Mutating an antibody Fv against an AsnC/Lrp ligand-binding domain

The target is a transcription regulator AsnC/Lrp ligand binding domain-containing protein from Nitrososphaerota, possibly just one domain of it. All structures and binding effects here are computed, and none has been measured.

Target: MTITVILHIYVESNKLENVCKLLNSMHEVSDVFEVTGDYDVIAVMEAESVSKFREILKTDLLKIEGIKAITSSIVLHTHKRNGEVLEV

Starting Fv: VH: EVQLVESGGNLVQPGGSLRLSCEVSGFTISKYIMSWVRQAPGQGLEWLSIIWTDGDTYYAESVKDRFTISRPDSKNTLYLQMNSLRAEDTGTYFCARLRPGAGLYMDVWGQGTTVTVSS VL: DIQMTQSPSSLSASVGDRVTITCQASQDINLGLNWYQQKPGKAPKLLIYGADILHTGVSSKFSGSGSGTHFTLTISSLQPEDIATYYCQQGLYLPLSFGGGTKVEIK

Structure prediction before any mutation:
């Protein structure tokens, strides 16, 4: 059973391409979006558990050069994905 | 179980060519950064090349323009095409899987395949 | 390019000794330093990444420290199964580079 986490990522000036390239190289990460607004990148990832997500966050994600901060949202329930409504 | 198995190492004359293979099991190769690393007999480790998940490549100067790293989409296999081989290319060749963190680190290694370049 | 200098190139110690190996980078690599163990005739094995993070399944007798340009690997109590060559590797910048290795033996 996996969890889905939405990552809201702030990136240093001129590091955006490098950060996206590294996020693209993580098998746990299913989506990487360069966005406007308060954040620079939104990424979607899957993890085996909350504790595994916390490990990846601490040992890998937060260590990537160019990332200033990450705010994460653990998905409680998915109602619709890729255009499909999911049953409860 | 995650596994990397290299093959294709052989005895070859200077100026010759070889293609090394690294068969991957337990993960999808296109989702990871991959590298080749070599070790001359009795010597240390030398990084040779990297292929990113988007297909970008980079080479050590010692092998640039002679070696080509590739990863065809239809196969779970990494390749190293080696042309214009020299005596100094003799050694054991490892493939490695990389993850990003504070820097790139090689979390899984193959057992290696031996290349000998001599007349 | 970043040169990685390991010292000592070899060492011999008694069973149970605390062993320290050092690695120096020619430029600041922040925490981008990894340690590998290679036993004779075998492939390298990751021990520590990101300077001080122990890889899954690796004994806690191994520890790493340092940042910037100076790093250490410590084996808290040397045992016969720790006979190997140890390599540092910087992963922050391309080309990636390894130290020259430290061969560890038992007296």
């Amino acid at each position: 059973m996996t969890i889905t986490v939405i990552l809201h990522i702030y990136v240093e000036s001129n590091k955006l391409e490098n950060v996206c390239k590294l996020l693209n190289s993580m098998h746990e990460v299913s989506d990487v979006f360069e966005v406007t607004g308060d954040y620079d990148v939104i990424a979607v990832m899957e993890a085996e558990s909350v504790s595994k997500f916390r490990e990846i966050l601490k040992t890998d994600l937060l260590k990537i050069e160019g990332i200033k901060a990450i705010t994460s949202s653990i998905v409680l329930h998915t109602h619709k994905r890729n255009g499909e409504v999911l049953e409860v | 179980e995650v596994q990397l198995v290299e093959s294709g190492g052989n005895l070859v004359q200077p100026g010759g060519s070889l293609r090394l293979s690294c068969e991957v099991s337990g993960f999808t190769i296109s989702k990871y950064i991959m590298s080749w690393v070599r070790q001359a007999p009795g010597q240390g480790l030398e990084w040779l090349s990297i292929i990113w998940t988007d297909g970008d490549t980079y080479y050590a100067e010692s092998v640039k323009d002679r070696f080509t790293i590739s990863r065809p989409d239809s196969k779970n296999t990494l390749y190293l095409q080696m042309n214009s081989l020299r005596a100094e290319d003799t050694g054991t060749y490892f493939c490695a899987r990389l993850r990003p963190g504070a820097g790139l680190y090689m979390d899984v290694w193959g057992q290696g395949t031996t290349v000998t370049v001599s007349s | 390019d970043i040169q990685m200098t390991q010292s000592p190139s070899s060492l011999s110690a008694s069973v149970g000794d605390r062993v320290t190996i050092t690695c120096q980078a020619s430029q600041d690599i922040n925490l981008g330093l990894n340690w590998y163990q290679q036993k004779p005739g075998k492939a390298p094995k990751l021990l520590i990444y990101g300077a001080d993070i122990l890889h899954t399944g690796v004994s806690s007798k191994f520890s790493g420290s340092g940042s910037g340009t100076h790093f250490t690997l410590t084996i808290s109590s040397l045992q016969p199964e720790d006979i190997a060559t140890y390599y540092c590797q910087q992963g922050l910048y391309l080309p990636l580079s390894f130290g020259g290795g430290t061969k560890v033996e038992i007296k």

Numbering is sequential along each chain. Residues marked VH or VL belong to the antibody, and all others to the target.

At the start, VH CDR-H1 lies against Ser25 and His27, while CDR-H2 meets the helix bearing Lys21, Leu22 and Asn24. CDR-H3 reaches Leu22, Met26, Glu28 and Asp60, and VL touches Thr59 and Glu65. Each trial mutates the reference, meaning the best design so far.

Trial 1. VH Tyr105, in CDR-H3, hydrogen-bonds to Asp60. Is the predicted effect of VH Y105I on affinity positive, negative or null?

Result: Strongly negative. No reliable binding arrangement emerges. Isoleucine is shorter and cannot donate a side-chain hydrogen bond, which may leave Asp60 poorly partnered.

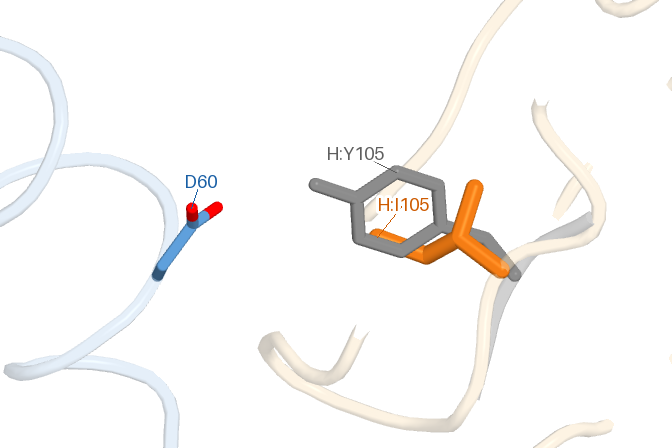
VH Y105I beside Asp60, with the old side chain gray, the new one orange and target residues blue. Here and below, any dashes link polar atoms that lie close in one sampled model; only those that persist from model to model count as bonds in the text.

Trial 2. VH Y105F changes the same Asp60 partner. Would I regret ordering it, going by predicted binding?

Result: Probably; binding looks far worse, and the complex is again uncertain. Phenylalanine keeps the ring and lacks only the hydroxyl, so both substitutions point to the importance of that hydrogen bond.

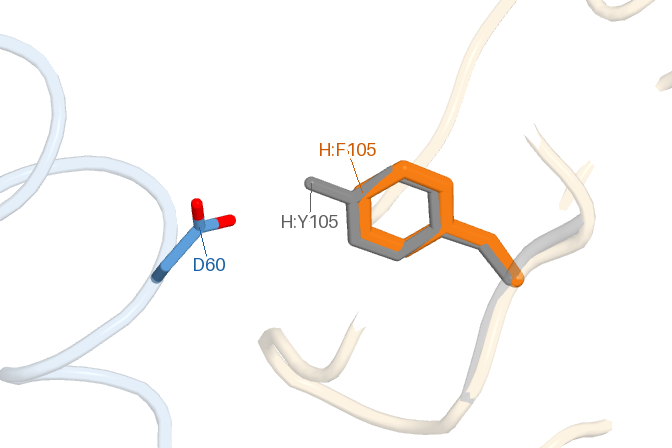
VH Y105F near Asp60, with the variant overlaid on the earlier pose.

Trial 3. VL Leu31, in CDR-L1, grazes Lys63, and VL Pro95, in CDR-L3, has no lasting target contact. Would you expect VL L31D + P95G to help engagement?

Result: Yes, it should help, and this becomes the reference. VL Asp31 forms a salt bridge with Lys63, while VL Gly95 stays out of contact. Charge pairing is a plausible reason, though glycine could also alter the loop.

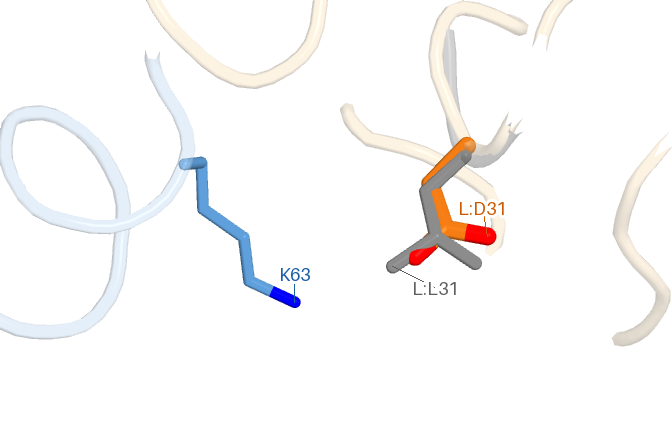
VL L31D beside Lys63.

Trial 4. VH Tyr32, in CDR-H1, hydrogen-bonds to and rests against His27, and VL Leu92, in CDR-L3, leans on Glu65. Which way does VH Y32E + VL L92Y move predicted affinity?

Result: Sharply down, with no dependable placement on the target. Glutamate may be unwelcome near Glu28, or tyrosine too bulky beside Glu65, but their effects cannot be separated.

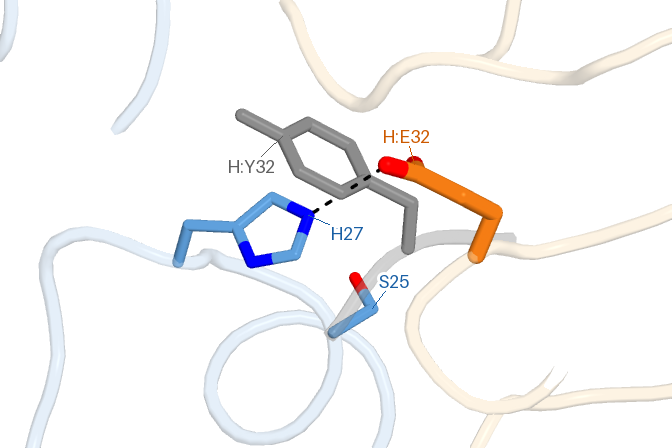
VH Y32E with Ser25 and His27.

Trial 5. VL Tyr49, a framework residue, lies against Thr59 and here also hydrogen-bonds to it. Would I regret ordering VL Y49K?

Result: No, predicted binding improves greatly, making this the reference. VL Lys49 keeps the hydrogen bond and adds a salt bridge with Asp60. VH Tyr105 now also nestles against Asp60, and VL Thr56 hydrogen-bonds to Glu55. A long, positive side chain seems to suit this acidic stretch of helix.

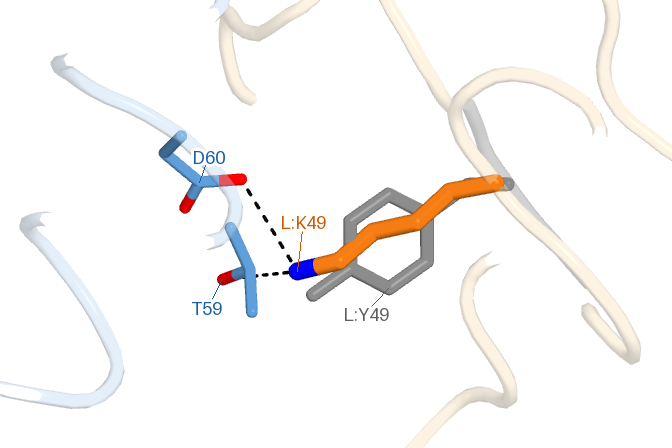
VL Y49K with Thr59 and Asp60.

Trial 6. VH Ile33, in CDR-H1, sits against Ser25, and VH Trp52, in CDR-H2, covers Lys21 and Leu22. Should VH I33N + W52Y help the antibody engage?

Result: No, it is expected to hinder engagement badly. VH Asn33 only brushes Ser25, VH Tyr52 keeps Lys21 but loses Leu22, and VH Thr53 loses its hydrogen bond to the Asn24 backbone. Two smaller, more polar side chains may loosen the fit along this helix.

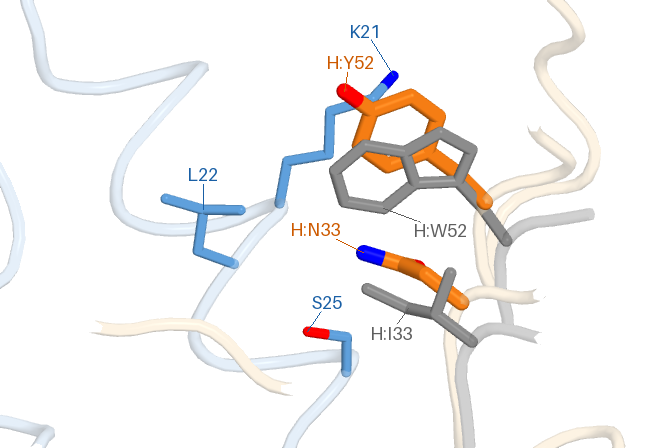
VH I33N + W52Y with Lys21, Leu22 and Ser25.

Trial 7. VH Thr28, in CDR-H1, and VL Tyr93, in CDR-L3, have no persistent target contacts, while VH Ile33 meets Ser25. What does VH T28K + I33V + VL Y93F do to predicted affinity?

Result: Little or nothing, so the reference stays. VH Lys28 and VL Phe93 find no partners. VH Val33 makes only slight contact with Ser25, but VH Trp52 now reaches it, perhaps compensating.

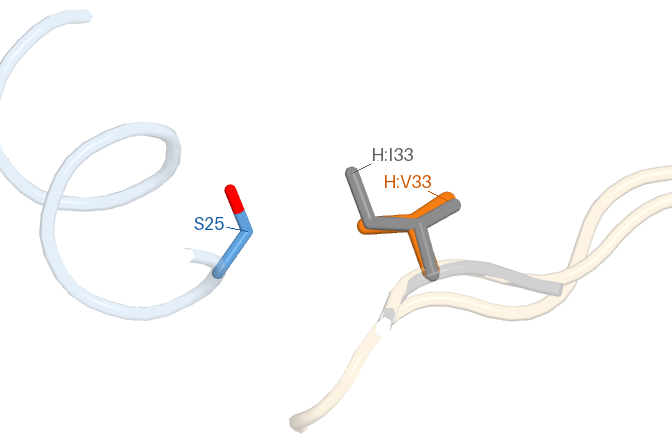
VH I33V beside Ser25.

Trial 8. VH I33V alone removes one carbon from the side chain facing Ser25. Would I regret ordering it?

Result: Not really; predicted binding is about the same, and the mutation is not kept. VH Val33 rests against Ser25, joined by VH Trp52. Either branched hydrophobic residue appears adequate.

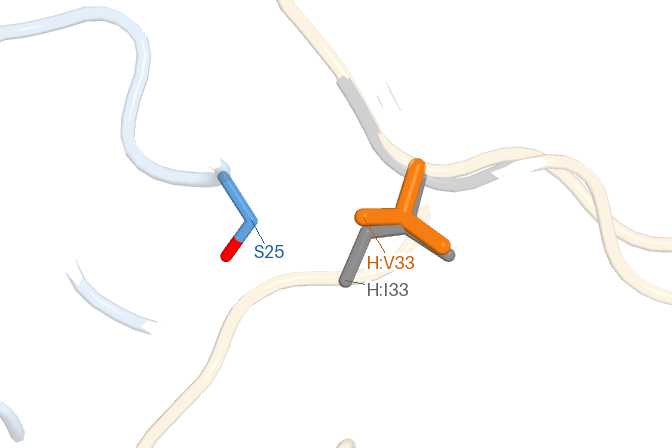
The single mutation VH I33V beside Ser25.

Trial 9. VH W52Y alone replaces the ring covering Lys21 and Leu22. Would you expect it to help?

Result: No, modelled engagement seems unaffected, and the reference stands. The Leu22 contact and the bond from VH Thr53 to Asn24 disappear, while VH Pro100 gains contact with Ile64. This suggests that the drop in trial 6 came from VH I33N, alone or in combination with VH W52Y.

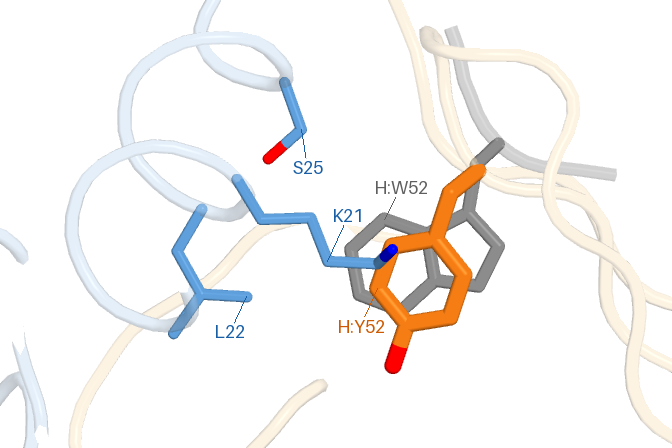
VH W52Y with Lys21, Leu22 and Ser25.

Trial 10. Neither VH Ser30, in CDR-H1, nor VL Tyr93 holds a target contact. Is the predicted effect of VH S30G + VL Y93F positive, negative or null?

Result: Null, and neither is adopted. Both new residues also stay clear of the target, which probably explains the lack of change.

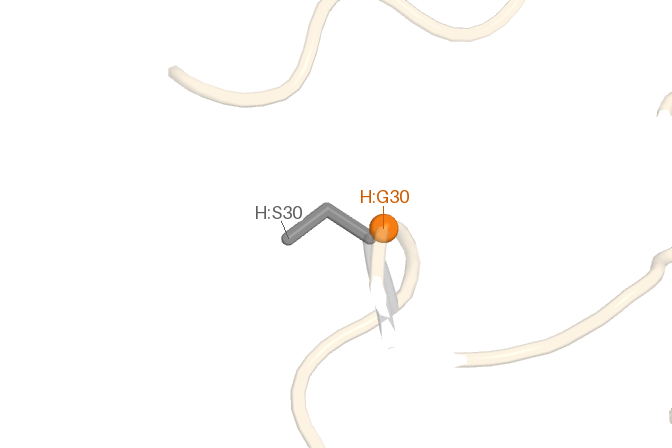
VH S30G, with no target residue close enough to draw.

Trial 11. VL Lys49 hydrogen-bonds to Thr59 and pairs with Asp60. Would I regret ordering VL K49F?

Result: Probably; predicted binding gets worse. VL Phe49 lies against Thr59 but can form neither bond. VH Tyr105 loses its packing against Asp60, and VL Thr56 its bond to Glu55. Ring contact apparently cannot replace the charge.

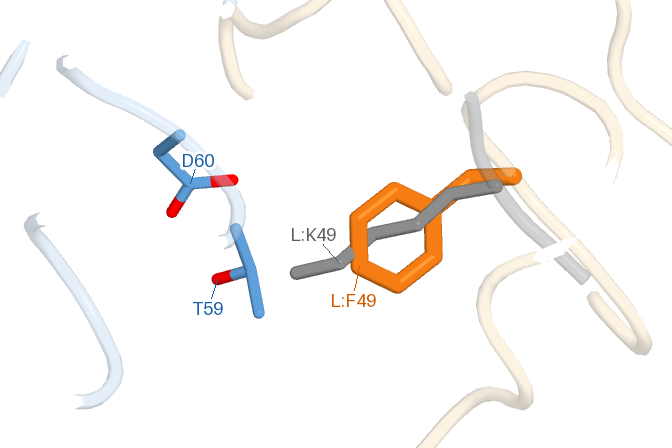
VL K49F with Thr59 and Asp60.

Trial 12. In CDR-L3, VL Leu92 touches Glu65, while VL Tyr93 and VL Leu94 have no regular partners. Would you expect VL L92D + Y93F + L94D to help engagement?

Result: Yes, it should help, and it becomes the reference. Neither aspartate holds a target contact, but VL Phe93 now settles against Asn18, Lys21 and Leu22. VH Trp52 gains Ser25, and the salt bridge from VL Asp31 to Lys63, not steady in the previous reference, returns. VL Phe93 found no partner in trials 7 and 10, so the aspartates may reposition the loop to bring its ring into play.

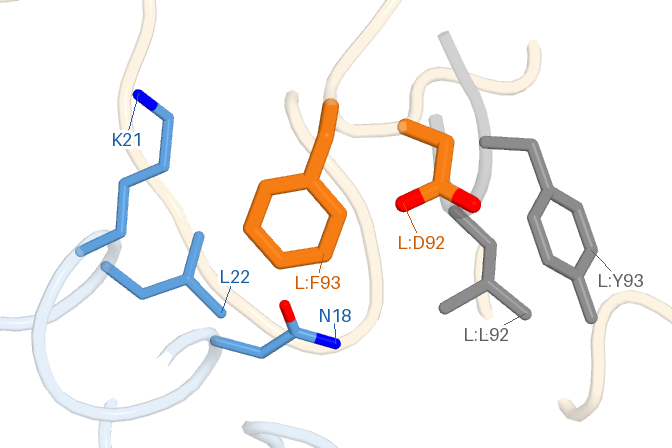
VL L92D + Y93F with Asn18, Lys21 and Leu22, the old binder overlaid on the new pose.

Trial 13. VL Asp31 pairs with Lys63, and VL Lys49 bonds to Thr59 and Asp60. How does VL D31M + K49Y affect predicted affinity?

Result: It falls steeply. VL Met31 has no stable contact, VL Tyr49 keeps the Thr59 hydrogen bond but misses Asp60, and VH Tyr105 no longer packs against Asp60. Losing two salt bridges is the likely cause, though each one's share is unknown.

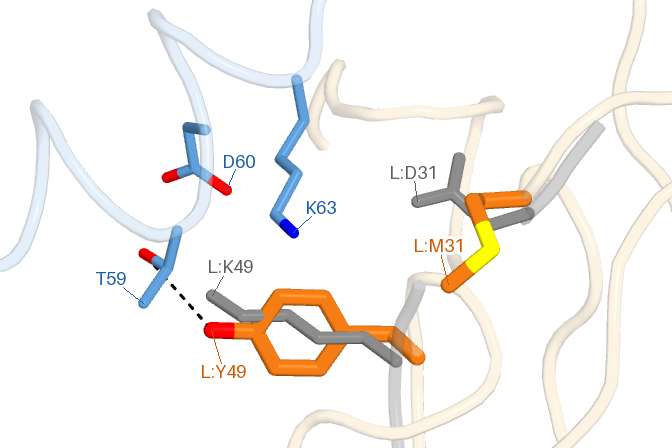
VL D31M + K49Y with Thr59, Asp60 and Lys63.

Trial 14. VH Ala102, in CDR-H3, touches Lys63, VL Lys49 engages Thr59 and Asp60, and VL Phe93 meets Asn18, Lys21 and Leu22. Would I regret ordering VH A102S + VL K49Y + F93Y?

Result: Probably; predicted binding is far worse. VH Ser102 still touches Lys63, but VL Tyr49 merely rests on Thr59 and VL Tyr93 loses Lys21. Packing also lapses between VH Tyr105 and Asp60, and between VL Ile53 and Lys63. Trial 5 makes the lost lysine a leading suspect, although the other mutations may contribute.

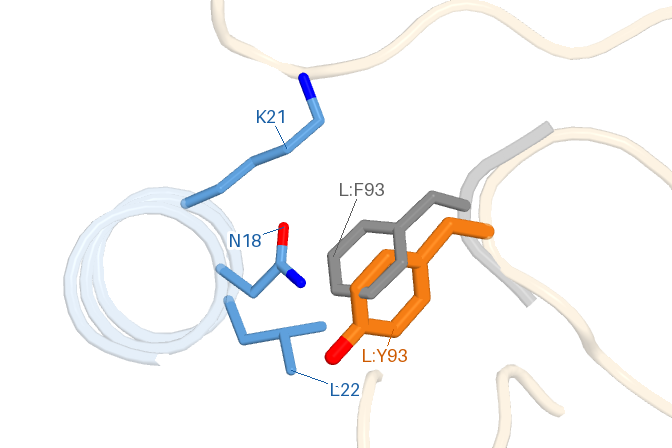
VL F93Y with Asn18, Lys21 and Leu22.

Trial 15. VH Tyr32 bonds to and lies against His27, VH Ala102 touches Lys63, and VL Asn30, in CDR-L1, skims Glu65. Should VH Y32N + A102S + VL N30I help engagement?

Result: No, it is predicted to hinder it. VH Asn32 retains both interactions with His27, VH Ser102 only grazes Lys63, and VL Ile30 has no steady partner. These small contact changes do not clearly explain the decline.

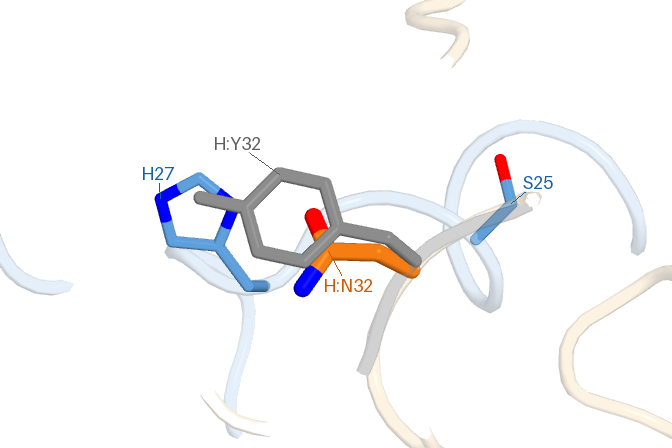
VH Y32N with Ser25 and His27.

The best design overall comes from trial 12. It carries VL L31D + Y49K + L92D + Y93F + L94D + P95G, with VH unchanged. Its interface is confidently modelled, and its predicted binding is far better than at the start.

Final Fv: VH: EVQLVESGGNLVQPGGSLRLSCEVSGFTISKYIMSWVRQAPGQGLEWLSIIWTDGDTYYAESVKDRFTISRPDSKNTLYLQMNSLRAEDTGTYFCARLRPGAGLYMDVWGQGTTVTVSS VL: DIQMTQSPSSLSASVGDRVTITCQASQDINDGLNWYQQKPGKAPKLLIKGADILHTGVSSKFSGSGSGTHFTLTISSLQPEDIATYYCQQGDFDGLSFGGGTKVEIK

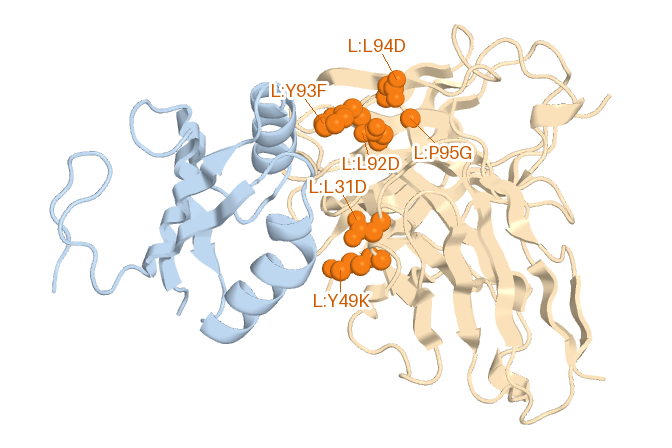
The final complex, with the target pale blue, the binder pale orange and mutated side chains as orange spheres.

The predictions favor polar and charged partners for the helix running from Glu55 to Lys63. Asp60 is best served by the hydroxyl of VH Tyr105 together with the positive VL Lys49, and Lys63 appears to suit the acidic VL Asp31. VH Arg99 pairing with Glu28 and Asp60, and VH Asp54 and Asp56 pairing with Lys21, fit this pattern but were never mutated.

Along the helix from Asn18 to Ser25, the predictions favor hydrophobic cover: isoleucine or valine at VH 33, tryptophan or tyrosine at VH 52, and VL Phe93 when flanked by aspartates. His27 has a hydrogen-bonding partner in VH Tyr32.

They argue against removing the hydroxyl at VH 105 or putting an uncharged ring at VL 49. Asparagine at VH 33 and replacements for VH Tyr32 also call for caution, though these fared poorly only alongside other mutations.